# Editing an antibody Fv against nucleoid-associated protein A2478_02985

The target is the bacterial nucleoid-associated protein A2478_02985: MFNKLKNFKELRDQAKQLQSQLSTETAEGSGAWGKVKVIMNGNQEVQSVIIEPEMLADKEKLEGALKEAINDAIKKIQRIMAMKMQQGGFSLPGM

The starting Fv, numbered sequentially along each chain, is: VH: EVQLVESGGGLVQPGGSLRLSCAASGFTFSLYEMHWVRQAPGKGLEWVASIILWNGKTYYADSVKGRFTISADTSKNTAYLQMNSLRAEDTAVYYCARGSEESTFYILYWGQGTLVTVSS VL: DIQMTQSPSSLSASVGDRVTITCRASQSVDSYLAWYQQKPGKAPKLLIYSAWYPPSGVPSRFSGSRSGTDFTLTISSLQPEDFATYYCQQAYSYPYTFGQGTKVEIK

In silico complex, binder last:
């Protein structure tokens, strides 16, 4: 019983360390050839959204560019995570 | 400068096999997606296969599933297309291609192509 | 699979003409649509991505538009170097699919 509780604490502490490491990794997703940018961290938290003013003139184009930028950012973050795991960094349980 | 150089094309009989290679340079290979796109003589473009180099996921056109295998060796910066059970309709120029850095959904760089002829 | 249907299959036009090529997706592809230019004996070149946007280095006479599942490539003033075949391609989902192509001939 005590060994199981100790193992849960160690696992939780490792997960917290990984979350902190992931918060320092960032990637920039792009839409509309960089006219819409989304900066995302390794925990997939959006850090900033940058929209060039001309994109505000057309709602459909802006919505499409924003979706593309978000999905591009997610893909780039997944790539960073895969590279860090290949370099022998710590990994999340279940990853 | 990004360069993609295909090799391994040639004449092969129906039922035969070929392995195409795509030697890549000028970029960090493992960060990208690689694609094979073919074009039969006088015909349009047909997507064949893709590999996501950083996670190893692969995707295939229905016309080639079970016969073709896309793979890569990241230590050699080379993608491959293993083509088995070749048919006359597989006769085409085969291009390798790389996704865009600016937008990861779109193909930006193409090789020169290598001709595969499947004929008796 | 998402089918991409281009029209026309070919056209002839004079230098300076406005040329329009259409591509229809069999289902929604959102704005994940690219246009490629291919000259004889050459690999395709990305001309438009995200339905509307030319990448760096593409002349401003090339533009794209979208209305639902209908997509249009426009060449505002055709030049002699625009003799080529043009393909649309959806990048929404695997398997990726191309239109059958539109051959543009200069008179």
């Amino acid at each position: 019983m005590f060994n199981k509780l100790k193992n849960f604490k160690e696992l939780r502490d490792q997960a917290k360390q990984l979350q902190s490491q992931l918060s320092t990794e960032t990637a920039e997703g792009s839409g509309a050839w960089g006219k819409v940018k989304v900066i995302m961290n390794g925990n997939q938290e959006v850090q900033s959204v940058i929209i060039e003013p001309e994109m505000l003139a057309d709602k459909e184009k802006l919505e499409g560019a924003l979706k593309e930028a978000i999905n591009d950012a997610i893909k780039k973050i997944q790539r960073i995570m895969a590279m860090k795991m290949q370099q022998g960094g710590f990994s999340l349980p279940g990853m | 400068e990004v360069q993609l150089v295909e090799s391994g094309g040639g004449l092969v009989q129906p039922g035969g096999s070929l392995r195409l290679s795509c030697a890549a340079s000028g970029f960090t290979f493992s960060l990208y997606e690689m694609h094979w796109v073919r074009q039969a003589p006088g015909k349009g473009l047909e997507w064949v296969a893709s590999i996501i180099l950083w996670n190893g996921k692969t995707y295939y056109a229905d016309s080639v599933k079970g016969r073709f295998t896309i793979s890569a060796d990241t230590s050699k910066n080379t993608a491959y297309l293993q083509m088995n059970s070749l048919r006359a309709e597989d006769t085409a120029v085969y291009y390798c291609a790389r996704g865009s850095e600016e937008s990861t959904f779109y193909i930006l760089y193409w090789g020169q192509g290598t001709l595969v002829t499947v004929s008796s | 699979d998402i089918q991409m249907t281009q029209s026309p299959s070919s056209l002839s036009a004079s230098v300076g003409d406005r040329v329009t090529i259409t591509c229809r997706a069999s289902q929604s592809v959102d704005s994940y649509l690219a246009w490629y230019q291919q000259k004889p004996g050459k690999a395709p070149k990305l001309l438009i991505y995200s339905a509307w946007y030319p990448p760096s280095g593409v002349p401003s006479r090339f533009s794209g538009s979208r209305s639902g599942t209908d997509f249009t490539l426009t060449i505002s003033s055709l030049q002699p170097e625009d003799f080529a075949t043009y393909y649309c391609q959806q990048a929404y989902s695997y398997p990726y699919t191309f239109g059958q192509g539109t051959k543009v001939e200069i008179k």

All structures and outcomes here come from computation, not experiment.

## CDR-L1 and its neighbours

The first design makes two VL edits, D to G at position 30 and S to R at position 31. My guess is that they greatly weaken binding. VL D30 forms a salt bridge with target K67, while VL S31 only grazes target G64. The variant has no reliable modelled pose, and either the lost charge pair or the bulky arginine could be responsible.

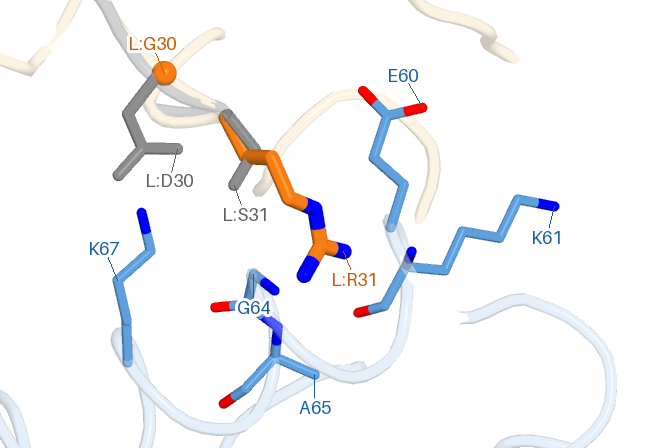
VL D to G at position 30 and S to R at position 31, overlaid on the parent's pose near target G64 and K67, with old side chains gray, new ones orange and target residues blue. Each close-up shows one of several predicted models, with close polar atoms joined by dashes; the text goes by what most predictions agree on, which may be fewer bonds.

If F to L at VH position 105 and Y to N at VL position 32 are made, binding is likely to be much poorer. VH F105 rests against target E68, N71 and D72, and VL Y32 lies on E68 and hydrogen-bonds to N71. Removing both rings probably uncovers this stretch of helix, though the new pose is uncertain.

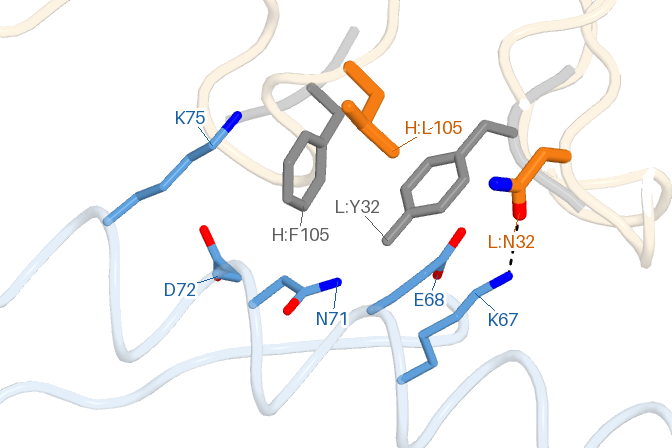
VH F to L at position 105 and VL Y to N at position 32, near target E68, N71 and D72.

With S to K at VL position 31 alone, the Fv is predicted to associate far less readily than the parent. No trustworthy pose emerges. As with arginine, a long, positive side chain may fit badly so close to the helix at target G64.

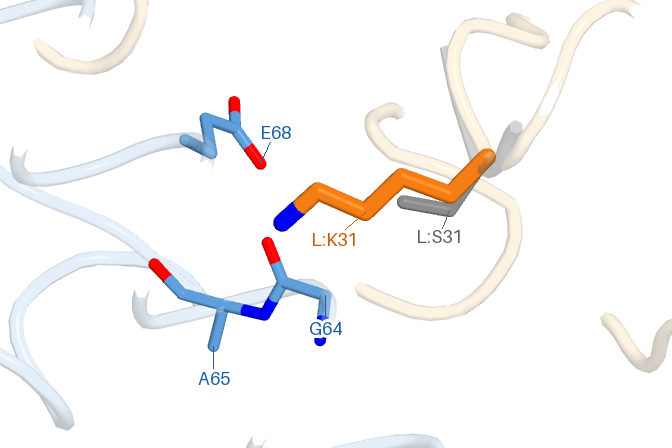
VL S to K at position 31, overlaid on the parent's pose near target G64, A65 and E68.

Here two VH edits, S to Y at position 103 and T to A at position 104, sharply lower predicted binding. VH S103 hydrogen-bonds to target E68. VH T104 bonds to target D72 and K75 and lies against K75 and K76. The model cannot place the variant securely; tyrosine may crowd the site, and alanine lacks threonine's hydroxyl.

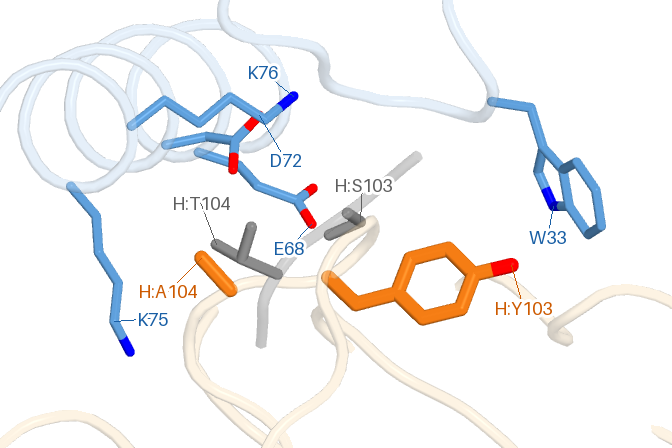
VH S to Y at position 103 and T to A at position 104, near target E68, D72, K75 and K76.

Two VL edits, Y to A at position 32 and Y to H at position 53, give a binder likely looser than the parent. Alanine cannot reproduce the contacts of VL Y32 with target E68 and N71, and histidine shrinks the ring that meets target A32. The pose is unresolved, and neither edit can be singled out.

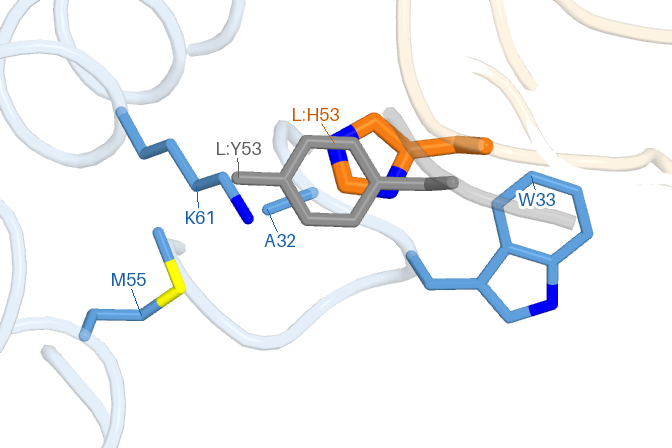
VL Y to H at position 53, near target A32, W33, M55 and K61.

My guess is that F to Y at VH position 105, with D to E at VL position 30, weakens binding. Both edits are conservative, adding a hydroxyl to the ring on target N71 and D72 and lengthening the acid paired with target K67. Yet no dependable pose results, suggesting that at least one site needs a close fit.

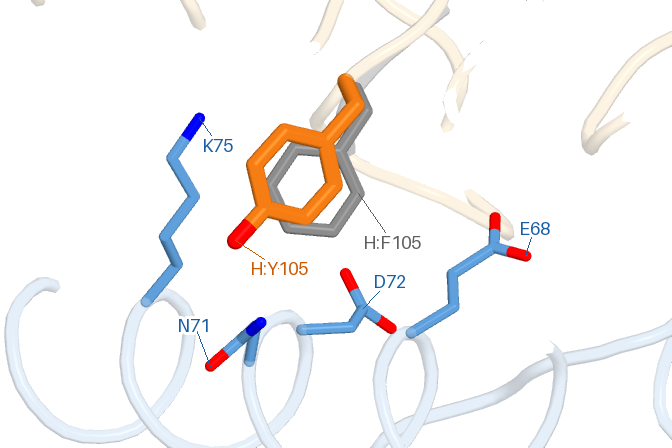
VH F to Y at position 105, near target E68, N71, D72 and K75.

## CDR-L2 and the salt bridges

If W to Q at VL position 52 is made, binding is likely to be far poorer. The tryptophan lies across target E60 and K61, whose side chains offer nonpolar stems despite their charged tips. Glutamine probably covers too little of them, although its placement is uncertain.

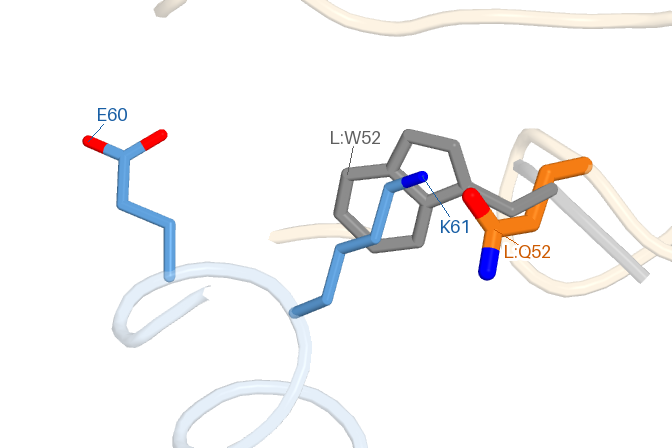
VL W to Q at position 52, near target E60 and K61.

The design with D to R at VL position 30 is expected to associate much less readily than the parent. It has no convincing pose, but reversing the charge plausibly turns attraction to target K67 into repulsion.

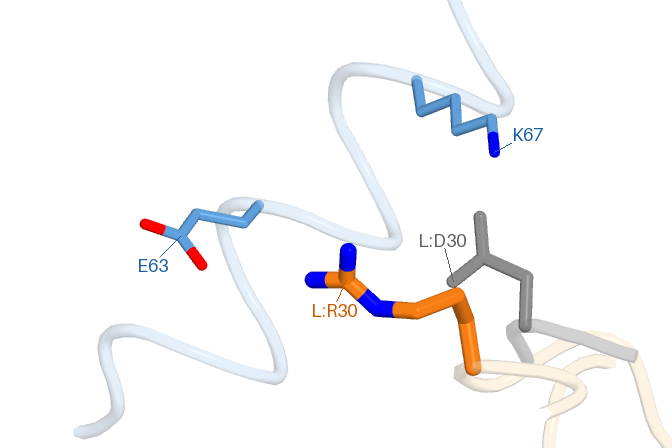
VL D to R at position 30, near target E63 and K67.

Here Y to M at VL position 53 lowers predicted binding. Flexible methionine replaces the flat ring on target A32, and the pose becomes doubtful. Nonpolar character alone seems insufficient.

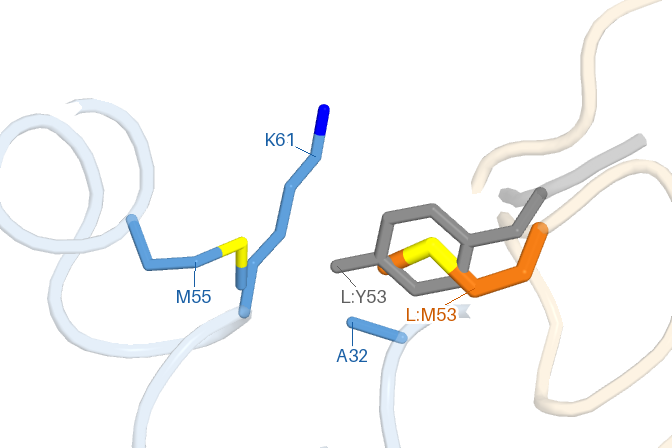
VL Y to M at position 53, near target A32, M55 and K61.

Combining E to W at VH position 33 with D to E at VL position 30 gives a binder likely far looser than the parent. Tryptophan cannot keep the salt bridge from VH E33 to target K75, and the longer VL acid may align poorly with target K67. With two edits and no settled pose, the cause stays open.

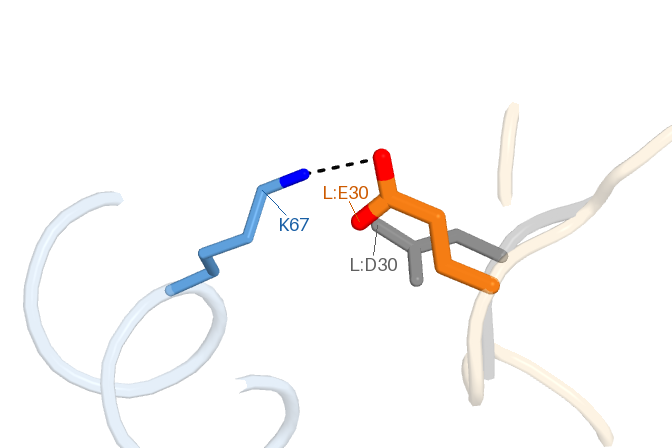
VL D to E at position 30, near target K67.

## The VH loops

My guess is that L to D at VH position 31 leaves binding about unchanged. Aspartate keeps leucine's backbone hydrogen bond and packing with target R79. It loses target M83, and VH W54 loses target A82, so these contacts appear to matter little. The parent is retained.

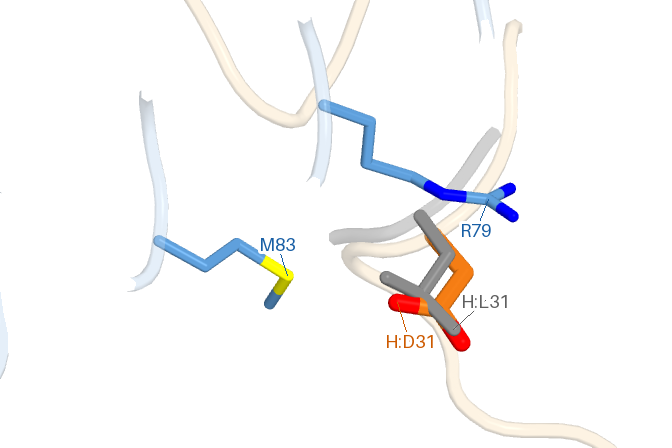
VH L to D at position 31, near target R79 and M83.

If T to D at VH position 104 is made, binding is likely to be much poorer. Threonine hydrogen-bonds to target D72, whereas aspartate would set one negative charge beside another. That repulsion is an inference, since the variant cannot be positioned reliably.

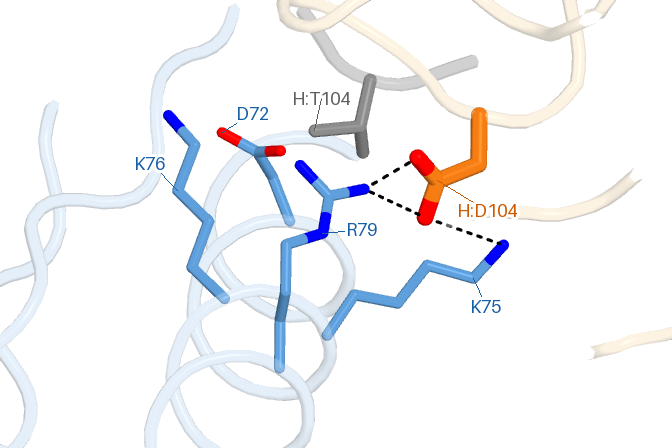
VH T to D at position 104, near target D72, K75, K76 and R79.

With two VH edits, L to G at position 31 and S to N at position 103, the Fv is predicted to associate more readily than the parent. Glycine gives up packing on target R79 and M83 but keeps the backbone bond to R79. Asparagine retains the bond to target E68 and adds one to the backbone of target S30, while VH F105 loses contact with E68. The new bond may explain the gain, but neither edit is tested alone. This design becomes the parent.

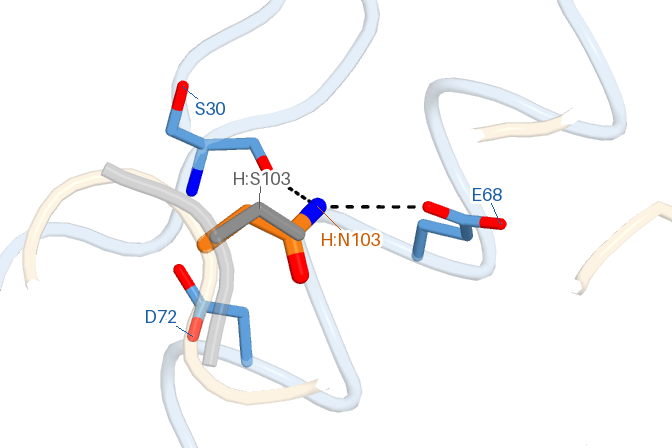
VH S to N at position 103, near target S30, E68 and D72.

Here F to W at VH position 105 lowers predicted binding. The larger ring keeps target N71 but trades D72 for K75. VH N103 gains packing on target E68, while VH T104 loses its backbone bond to K75. Tryptophan seems to disturb its neighbour, so phenylalanine stays.

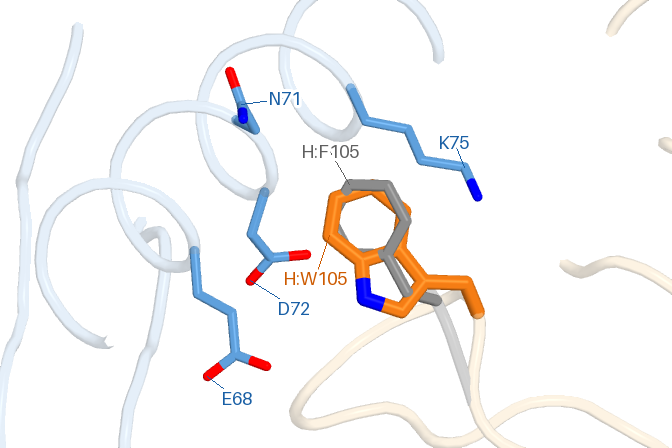
VH F to W at position 105, near target E68, N71, D72 and K75.

## CDR-L2 and CDR-H1

The edit Y to N at VL position 53 gives a binder likely much looser than the parent, with no credible pose. Like histidine and methionine, asparagine lacks tyrosine's broad ring, and being small and polar it may cover target A32 especially poorly.

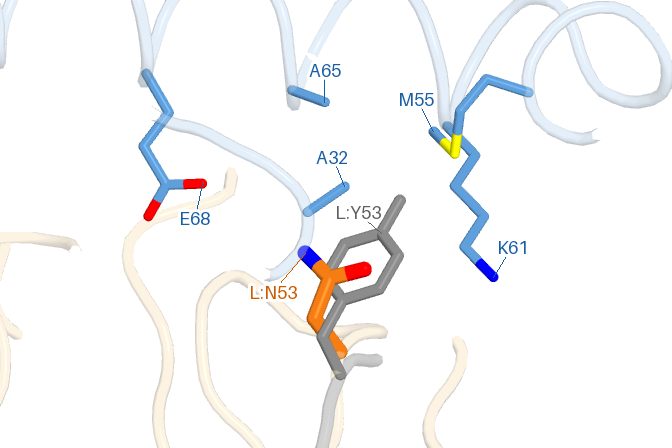
VL Y to N at position 53, near target A32, M55, K61 and A65.

My guess is that S to N at VL position 50 strengthens binding. Asparagine preserves serine's hydrogen bond to target E68 and also packs against that residue, while VH F105 gains contact with target K75. The slightly larger amide probably fills space without sacrificing the polar bond. The edit is carried forward.

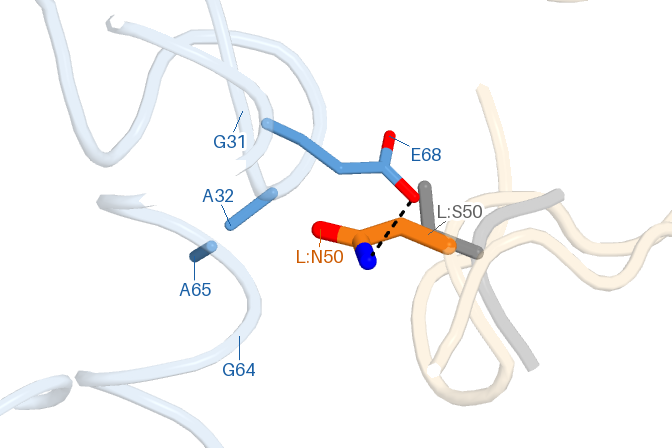
VL S to N at position 50, near target A32, A65 and E68.

If G to Q at VH position 31 and P to R at VL position 55 are made, binding is likely to be better. Glutamine keeps the backbone bond to target R79 and reaches target M83, which VH W54 now touches too. Arginine, like proline, lies against target W33. That tryptophan gains packing from VL L46 and a backbone bond from VL Y53, but loses VL S56. Either region could supply the improvement, and both edits are kept.

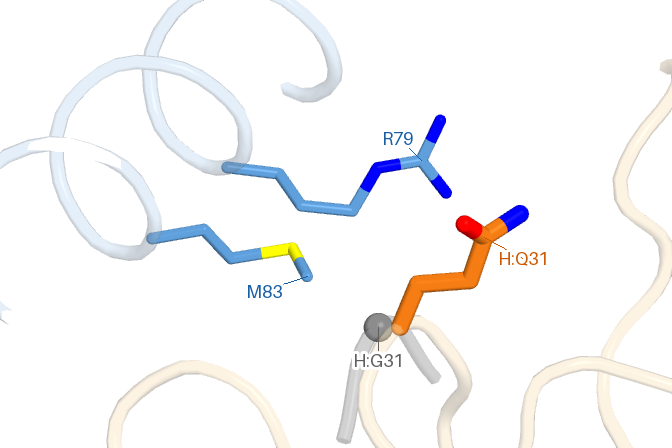
VH G to Q at position 31, near target R79 and M83.

## The whole interface

This design, carrying VH Q31 and N103 with VL N50 and R55, is the best overall. Its modelled pose is confident, and it is predicted to bind far better than the starting Fv: VH: EVQLVESGGGLVQPGGSLRLSCAASGFTFSQYEMHWVRQAPGKGLEWVASIILWNGKTYYADSVKGRFTISADTSKNTAYLQMNSLRAEDTAVYYCARGSEENTFYILYWGQGTLVTVSS VL: DIQMTQSPSSLSASVGDRVTITCRASQSVDSYLAWYQQKPGKAPKLLIYNAWYPRSGVPSRFSGSRSGTDFTLTISSLQPEDFATYYCQQAYSYPYTFGQGTKVEIK

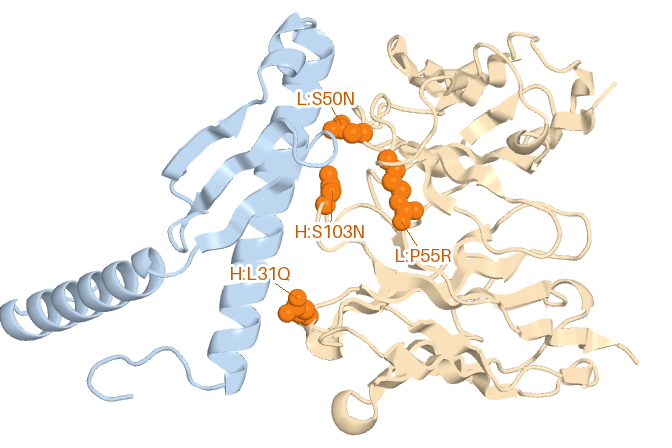
The final complex, with the target pale blue, the binder pale orange and side chains that differ from the start as orange spheres.

The predictions favor small, neutral hydrogen-bonding side chains around target E68 and D72: asparagine at VH 103 and VL 50, threonine at VH 104 and serine at VL 31. They favor keeping the rings of VH F105 and VL Y32 against the helix at target N71, VL W52 over target E60 and K61, and VL Y53 beside target A32. In the final model, VL L46, Y49 and R55 surround target W33, and VH W54 covers the helix from target K75 to M83.

Acids at VL 30 and VH 33 pair with target K67 and K75, although the VH acid is never edited alone. VH 31 appears tolerant, with its backbone bond to target R79 surviving every substitution tried. The predictions argue against positive charge at VL 30 or 31, aspartate at VH 104, a bulkier ring at VH 105, and nonaromatic replacements at VL 52 or 53.